How does a small antibody grip a surface where greasy side chains sit right beside charged and polar ones? Burying the first kind is usually favorable, while burying the second strips away water whose hydrogen bonds then need replacing. That is the problem at this largely helical site on an N-acetylmuramoyl-L-alanine amidase domain-containing protein from Bacteroidota, and the binder facing it is a nanobody. Every structure and outcome here is computed, with each verdict coming from a prediction model's rating of the interface and none from an experiment.

The target sequence: MKRHIKYIIVHSTATFDPKVSQFYGDFHYVVERSGEIKRIHPESSIVKNVPEADNEAIHIAYAGGRNKSGNLGDTRTPVQEESLFNKIIALSVKYPSARIMGHEEFDAASGCPGFSVKEWLKGYEPGIAVA

The starting nanobody: QLQLVETGGGLVKPGGSLRLSCVVSGFTSSYGWLAWVRQAPGKELEWVSDIEVLFGTAYYADSVKGRFTISTDNAKNTLYLQMSSLKPEDTAVYYCARAQRSSGRGAIYWGQGTQVTVSS

In silico complex, binder last:
């Protein structure tokens, strides 16, 4: 079964302890601290996270998003940043009409994913760039 | 400088096999993303397969699963696509692609493509 994907939504798990996998159920993919990407749900599945977008969204998160004091922020390791970037780009090639957005762009009070996805991907356009 | 160069395309009969190669130069990261994407005449680009290099995790389009295998040889900076049980609908220009960040900006770099034609 194929869904029409309009959004690739970037999250954190909003956790300090990256081995707490009980929070993974809200995402299609989670990027672990090691950079390893875990697929939690098939892309054909609707995952409930952002009600106005879920029917047309792929949700991807990195494990993290809180420091040891419990404050939200960008806690990506360098290898998580690279793996997250690479997986988002892969999804954008697979779903070229999808917009890449952070959770905070749907809910500004969420503080998720703890960094601006727009600034992080500034200048990137989905589709083919010929070398 | 960043380059991707595809080779291995050609004319093959249905049921045949080909191995595509893509030599990737100018990239230094060991945990990059590499992909094969194809375009049939008059059609949109179609993602075929990709691989995350660090962990070797491969993904395939349903249309090619079980027939195509993506792999890398990191010592040679080469991406491969082994294609078997080829069908006329596999006819396309095949591009390799790599994502790369530079100076706060992400981009996808593409090769020039290699033609695969599956015909009786």
């Amino acid at each position: 079964m194929k869904r029409h994907i309009k959004y690739i939504i970037v999250h954190s798990t909003a956790t300090f302890d990256p081995k707490v996998s009980q929070f993974y159920g809200d995402f299609h993919y989670v990027v672990e601290r090691s950079g390893e990407i875990k697929r939690i749900h098939p892309e054909s599945s609707i995952v409930k996270n952002v009600p106005e977008a879920d029917n047309e969204a792929i949700h991807i998160a990195y494990a993290g998003g809180r420091n040891k004091s419990g404050n939200l922020g960008d806690t990506r390791t360098p290898v998580q940043e690279e793996s997250l970037f690479n997986k988002i780009i892969a999804l954008s090639v697979k779903y070229p009409s999808a917009r890449i957005m952070g959770h905070e762009e749907f809910d500004a009070a969420s503080g998720c994913p703890g960094f601006s996805v727009k600034e992080w991907l500034k200048g990137y356009e989905p589709g083919i760039a010929v070398a | 400088q960043l380059q991707l160069v595809e080779t291995g395309g050609g004319l093959v009969k249905p049921g045949g096999s080909l191995r595509l190669s893509c030599v990737v130069s100018g990239f230094t990261s060991s945990y990059g993303w590499l992909a094969w994407v194809r375009q049939a005449p008059g059609k949109e680009l179609e993602w075929v397969s990709d691989i995350e290099v660090l962990f070797g995790t491969a993904y395939y389009a349903d249309s090619v699963k079980g027939r195509f295998t993506i792999s890398t040889d990191n010592a040679k900076n080469t991406l491969y696509l082994q294609m078997s049980s080829l069908k006329p609908e596999d006819t396309a220009v095949y591009y390799c692609a790599r994502a790369q960040r530079s100076s706060g900006r992400g981009a996808i770099y593409w090769g020039q493509g290699t033609q695969v034609t599956v015909s009786s």

Residues are numbered sequentially along each chain, without an antibody numbering scheme. All three of the nanobody's binding loops take part at the start. In CDR1, Tyr31 lies against the target's Val79 and Glu82, and Trp33 covers its Asn86, Ile89, Ala90 and Val93. Phe55 in CDR2 rests on a target strand, while Ala99, Arg101 and Ile108 in CDR3 gather around the target's Phe85, Ile89, Trp120 and Tyr124. Framework residues extend the footprint. A script picks the changes, and each candidate is built from and compared with the current lead, the best design so far.

What happens with Phe55Tyr/Ala99Pro, in CDR2 and CDR3? The candidate ranks worse than the starting design. Phe55 normally lies over the target's Gly35 and Glu36, and Ala99 against its Ile89, but the altered nanobody cannot be placed with confidence. Either the added hydroxyl or proline's constraint on the backbone could be responsible.

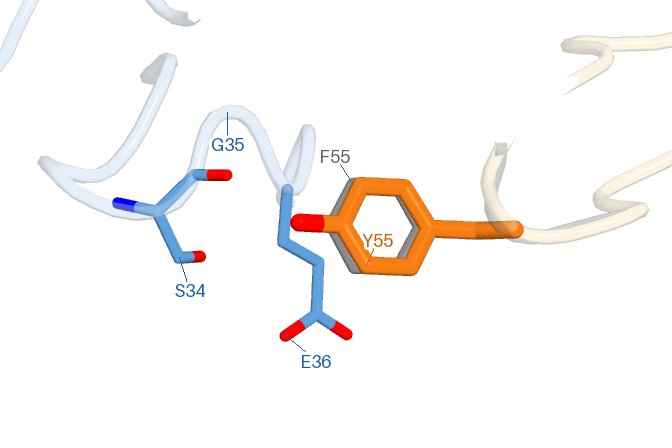
Phe55Tyr, overlaid on the earlier pose near target Ser34, Gly35 and Glu36, with the old side chain gray, the new one orange and target residues blue. Each close-up shows one of several predicted models, with close polar atoms joined by dashes; some don't hold up in repeat predictions, and the text doesn't count them.

How does Trp33Ser fare in CDR1? It is predicted to weaken binding. Tryptophan spreads across the target helix from Asn86 to Val93, and with serine no reliable pose emerges. A small polar side chain probably leaves too much of that mostly nonpolar surface uncovered.

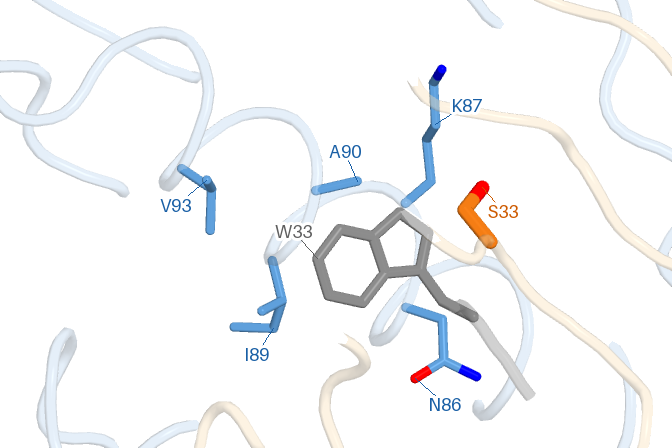
Trp33Ser beside target Asn86, Ile89, Ala90 and Val93.

What about its neighbor, with Gly32Gln? This is a predicted loss. The glycine only grazes the target's Asn86, and where glutamine would sit is uncertain. Contacts explain little here, though the loop may need glycine's small size or flexibility.

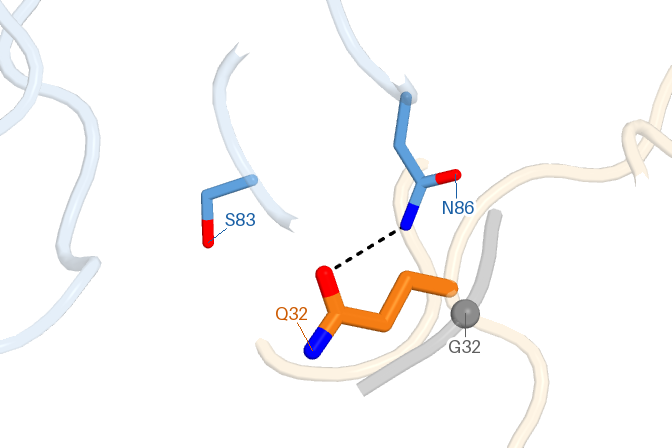
Gly32Gln near target Ser83 and Asn86.

What comes of changing all three loops with Trp33Thr/Phe55Arg/Ala107Phe? The combination ranks worse. It removes the rings covering the target's helix and its Gly35 and Glu36, and adds bulk where Ala107 just brushes target Phe85 and Tyr124. The lost rings are plausible culprits, but there is no dependable structure to check.

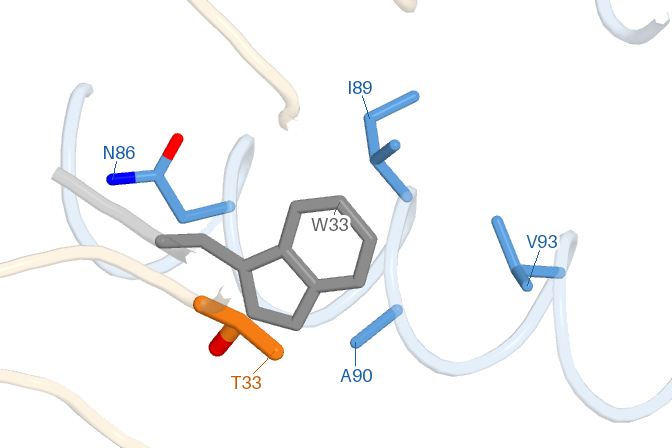
Trp33Thr facing target Asn86, Ile89, Ala90 and Val93.

Where does Tyr31Ser/Ala107Lys, in CDR1 and CDR3, land? It ranks better and becomes the current lead. Tyrosine's packing against target Val79 and Glu82 gives way to a hydrogen bond from serine to Glu82. Lys107 only skims target Phe85, and the nanobody's Ala99 eases away from Ile89. A compact hydrogen bond donor suits a carboxylate, so serine looks the likelier contributor, although the two changes are not tested apart.

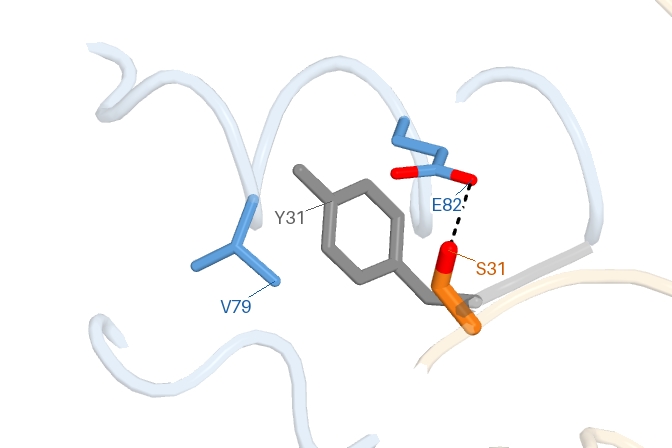
Tyr31Ser beside target Val79 and Glu82.

On that new background, what does Trp33Thr/Phe55Tyr/Ile108Val do? It brings a large predicted loss. All three original residues pack against the target: Trp33 on the helix, Phe55 on the strand, and Ile108 on Ile89 and Tyr124. The candidate has no trustworthy pose, perhaps because several supports are disturbed together.

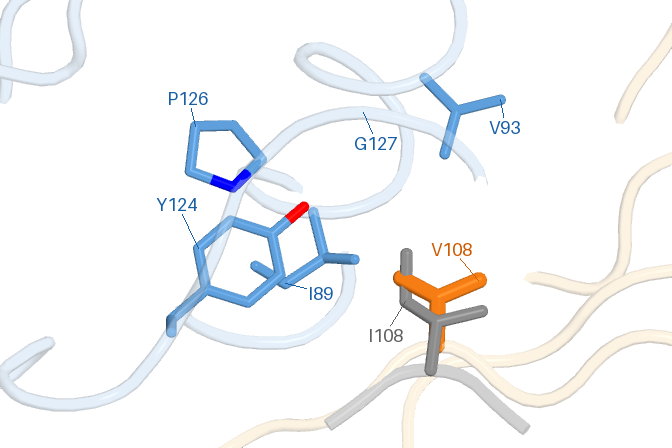
Ile108Val among target Ile89, Val93 and Tyr124.

Does Ser103Gly in CDR3 move the ranking? It stays about the same, so the change is not kept. Neither residue makes lasting contact with the target, which fits the indifference. The nanobody's Ala99 regains its packing on target Ile89, with no evident benefit.

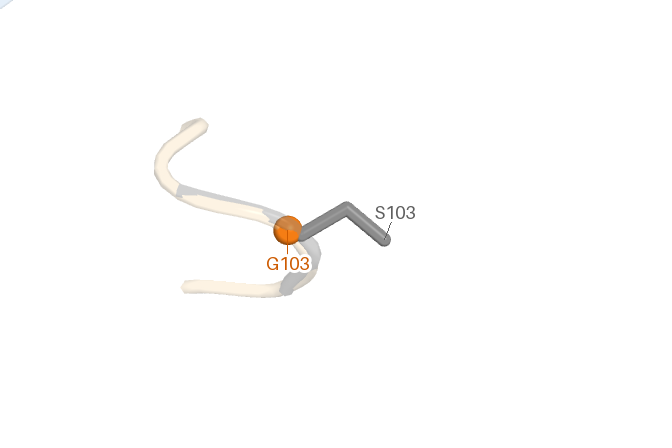
Ser103Gly, with no target residue close enough to draw.

How about Leu54His/Tyr59Asn/Gly106Arg, across CDR2 and CDR3? This candidate ranks far worse. The original contacts are all light: Leu54 with target Val79, Tyr59 with Tyr29, Ile37 and Lys87, and Gly106 with the area around Phe85 and Tyr124. They hardly explain so large a drop, and the new arrangement is unresolved. Arginine may simply be too bulky for glycine's place.

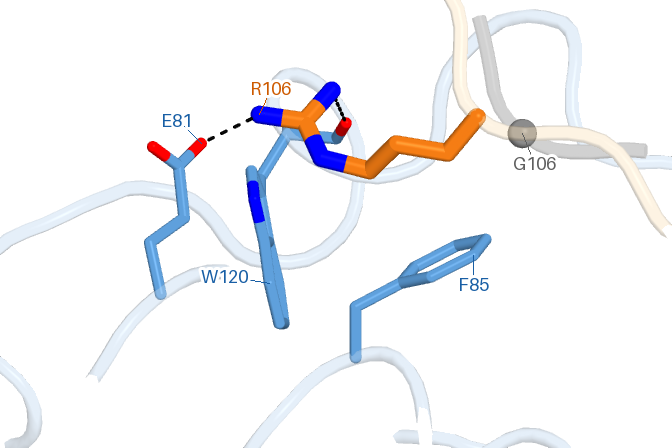
Gly106Arg with target Glu81, Phe85 and Trp120.

What does Ile108His do by itself in CDR3? It is predicted to weaken binding sharply. Isoleucine nestles against the target's Ile89 and Tyr124, whereas histidine yields no convincing complex. A flat, polar ring is probably a poor substitute for branched hydrocarbon on this oily patch.

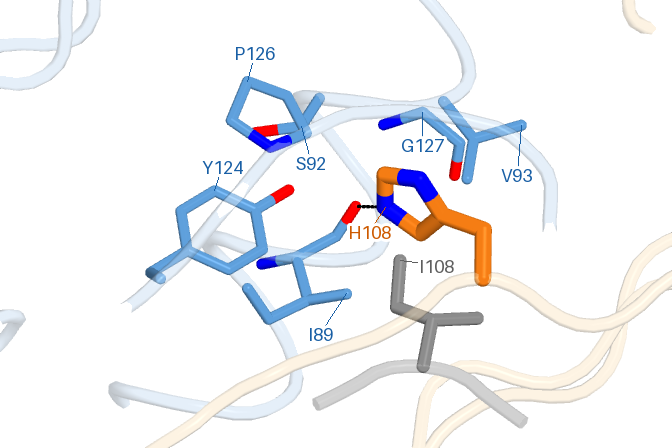
Ile108His near target Ile89, Ser92, Val93 and Tyr124.

And the CDR2 pair Asp50Gly/Tyr59Val? The predicted loss is large. Asp50 only just reaches target Ala90, and Tyr59 sits loosely by target Tyr29, Ile37 and Lys87. With the candidate's position in doubt, the cause stays open, though these side chains might help hold CDR2 in shape.

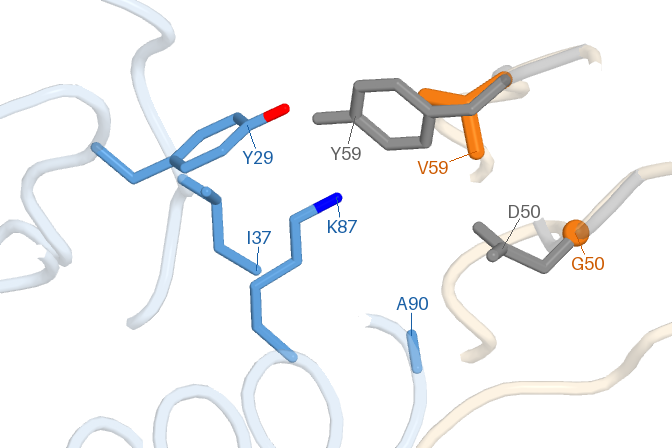
Asp50Gly/Tyr59Val, overlaid on the earlier pose with target Tyr29, Ile37, Lys87 and Ala90.

How does CDR3 take Gly106Ile/Lys107Phe? The result ranks far worse. In the current lead both positions make glancing contact with target Phe85, and the model cannot settle where their replacements go. Hydrophobic groups might seem a natural match for that ring, but two large ones may crowd the interface or reshape the loop.

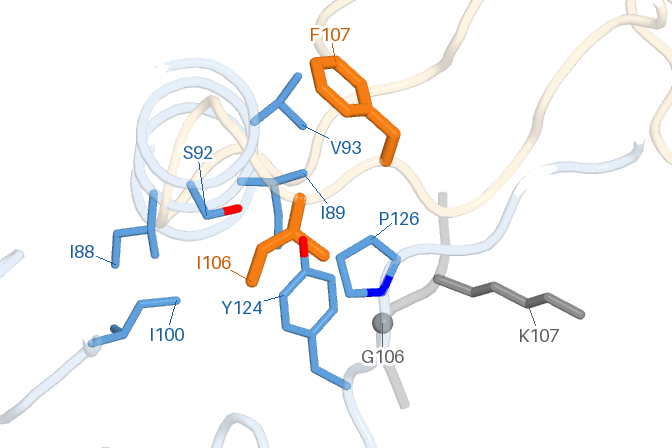
Gly106Ile/Lys107Phe, laid onto the earlier pose near target Ile88, Ile89, Val93 and Tyr124.

What is the effect of Trp33Leu/Leu54Arg/Ile108Val, one change per loop? Binding is predicted to weaken. The changes shrink the side chains that meet target Ile89 and put a charge near target Val79, which Leu54 scarcely touches. Thinner packing is a reasonable guess, though no firm pose supports it.

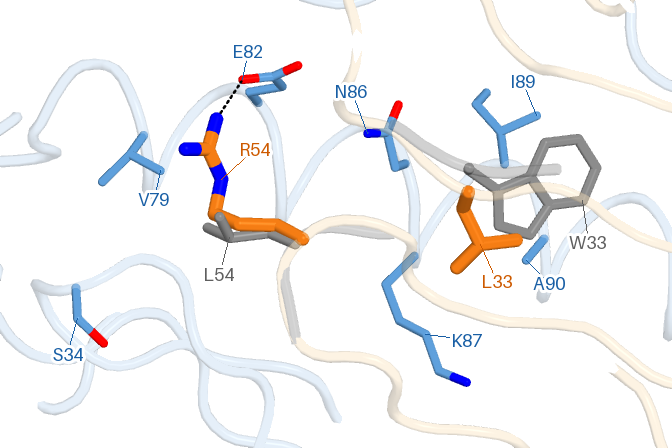
Trp33Leu and Leu54Arg with target Val79, Glu82, Asn86, Ile89 and Ala90.

Where does Ala99Ile/Arg101Lys/Arg105Thr, all in CDR3, come out? It ranks far worse. Ala99 and Arg105 touch the target only faintly, but Arg101 forms a salt bridge with its Glu81 and leans on its Phe85. Lysine keeps the charge without arginine's flat, hydrogen-bonding head, and isoleucine may overfill alanine's space. Both ideas remain conjecture, since the new complex is poorly defined.

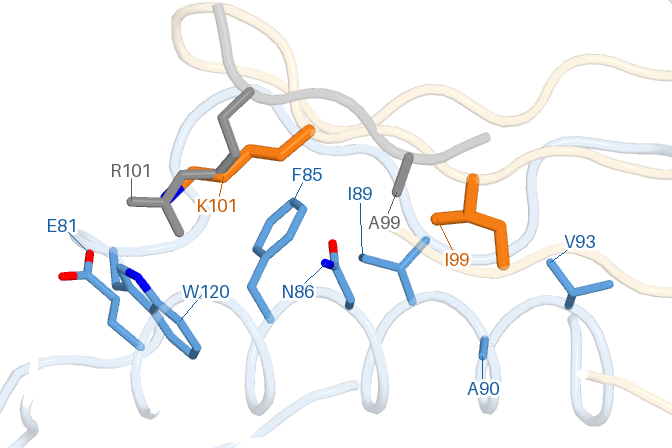
Arg101Lys and Ala99Ile near target Glu81, Phe85, Ile89 and Trp120.

What follows from Trp33Ile/Arg105Lys/Gly106Ala, in CDR1 and CDR3? It is a predicted gain, and all three changes pass into the current lead. Ile33 keeps tryptophan's contact with target Asn86 and Ala90 while trading Ile89 for Lys87. Ala106 sets its methyl group against target Phe85 and Tyr124, which glycine only grazes, and Lys105 stays at the margin near Lys122.

Elsewhere, the nanobody's Ser29 gains a hydrogen bond to target Glu82, Glu52 meets target Ile37, and Ala99 meets target Phe85. A slimmer hydrophobic residue at 33 and a small filler at 106 may let the surfaces settle together, but no single change can claim the credit.

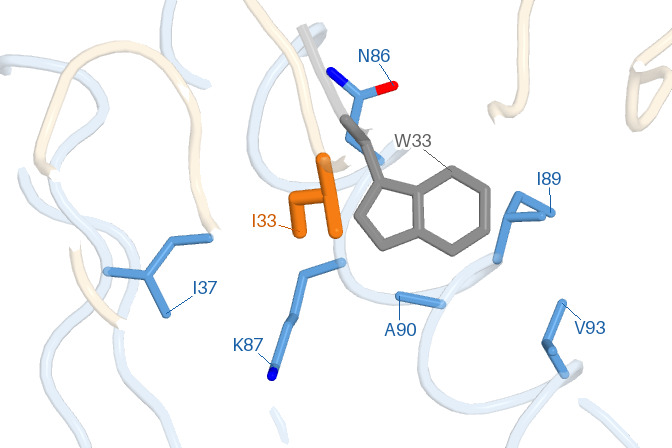
Trp33Ile with target Asn86, Lys87, Ile89 and Ala90.

How does Phe55His in CDR2 compare? It is predicted to weaken binding greatly. Phenylalanine covers target Gly35 and Glu36, where glycine's lack of a side chain leaves room for a ring to approach the backbone. Histidine gives no credible placement, suggesting that a smaller, more polar ring cannot do the same job.

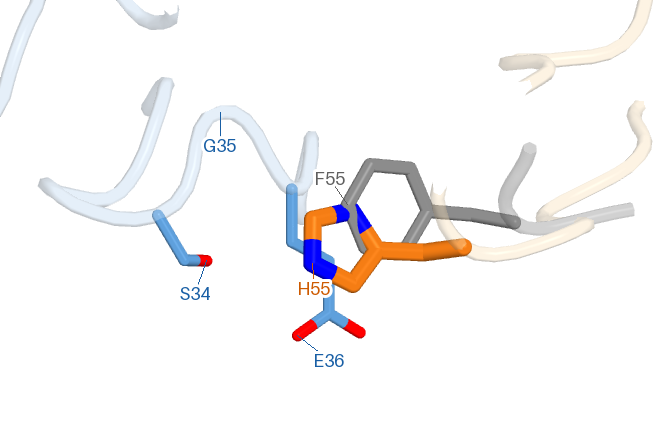
Phe55His beside target Ser34, Gly35 and Glu36.

What about Tyr59Phe/Lys105Trp, in CDR2 and CDR3? The pair ranks far worse. In the current lead, Tyr59 rests against target Tyr29 and Lys105 hardly reaches target Lys122. The candidate's geometry is too uncertain to say whether the missing hydroxyl or the swap of a charge for a bulky ring matters more.

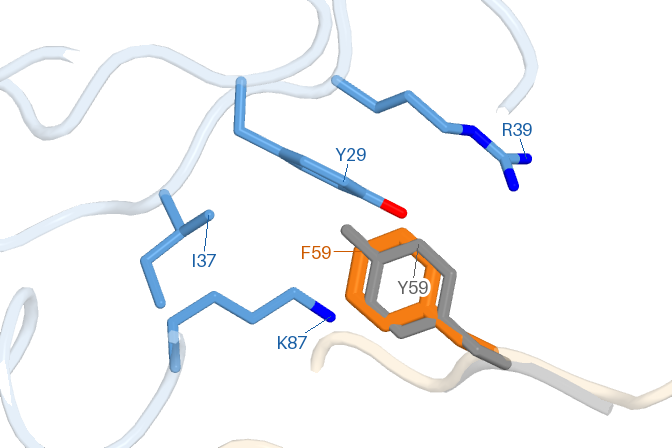
Tyr59Phe among target Tyr29, Ile37, Arg39 and Lys87.

What does Ser31Asn do in CDR1? It is predicted to strengthen binding greatly, and this candidate becomes the current lead. Serine hydrogen bonds to target Glu82. Asparagine keeps that link, packs against Glu82, bonds to Ser83 as well, and adds a backbone hydrogen bond to Asn86. Its longer reach and an amide that both donates and accepts seem well matched to this polar stretch of helix. The gain belongs to this change alone, and comes even though the nanobody's Tyr59 loses its packing on target Tyr29.

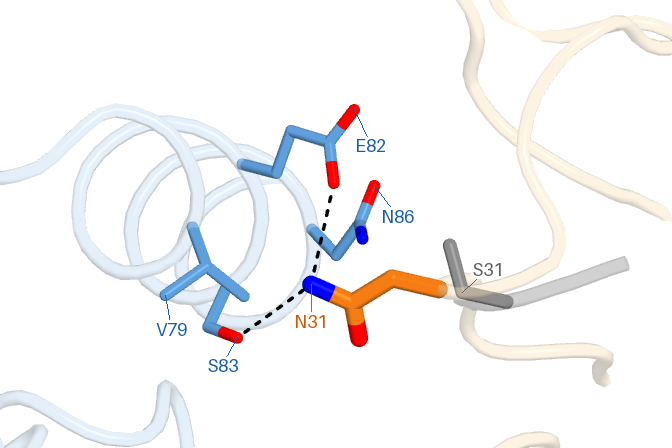
Ser31Asn with target Val79, Glu82, Ser83 and Asn86.

How does Ser29Ile/Asn31Ser/Ile108Val, in CDR1 and CDR3, fare? It ranks worse and is set aside. Ile29 loses serine's hydrogen bond to target Glu82 and finds no stable contact, while Ser31 merely brushes Glu82. Val108 keeps target Tyr124 but exchanges Ile89 for Val93. Dismantling the polar network is the likeliest cause, although valine may contribute.

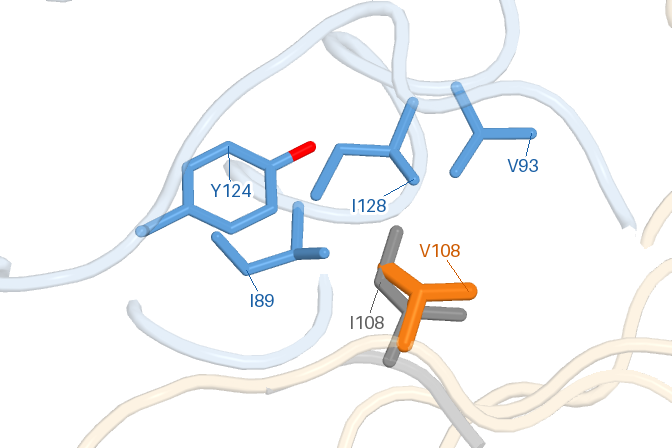
Ile108Val near target Ile89, Val93, Tyr124 and Ile128.

The best design overall is therefore the Ser31Asn candidate. Relative to the start it carries Tyr31Asn/Trp33Ile/Arg105Lys/Gly106Ala/Ala107Lys, it ranks far better, and its interface is predicted with confidence.

Its sequence: QLQLVETGGGLVKPGGSLRLSCVVSGFTSSNGILAWVRQAPGKELEWVSDIEVLFGTAYYADSVKGRFTISTDNAKNTLYLQMSSLKPEDTAVYYCARAQRSSGKAKIYWGQGTQVTVSS

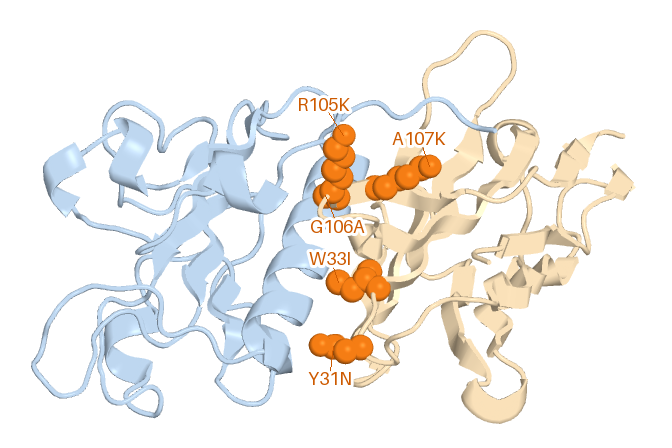
The whole final complex, with the target pale blue, the nanobody pale orange and side chains that differ from the start as orange spheres.

So what does this target want from a binder? At the polar patch formed by its Glu82, Ser83 and Asn86, the predictions favor compact hydrogen-bonding partners, above all asparagine at nanobody position 31, supported by serine at 29. Farther along the helix they favor a hydrophobic residue at 33. Isoleucine serves in the best design, although leucine, accompanied by other changes, ranks worse than tryptophan.

Around the target's Phe85, Ile89 and Tyr124, the favored arrangement is small alanines at nanobody positions 99 and 106 with isoleucine at 108, while Arg101 pairs with target Glu81 and bonds to the backbone of Trp120. Over the target's Gly35 and Glu36, phenylalanine at 55 outranks every alternative tried. The nanobody's Glu52 and Tyr59 meet target Ile37 and Arg39, and its framework Trp47 and Trp110 cover Val93, Lys94 and Ile128.

The clearest things to avoid, each tested alone, are histidine at 55 or 108, serine at 33 and glutamine in place of Gly32. Bulky replacements at 99 and 105, large residues at 106, phenylalanine at 107 and substitutions of Tyr59 also appear only in candidates that rank worse, though always alongside other changes. Overall, the predictions favor hydrogen bonds on the polar end of the helix and closely fitted hydrophobic side chains on the surface around it.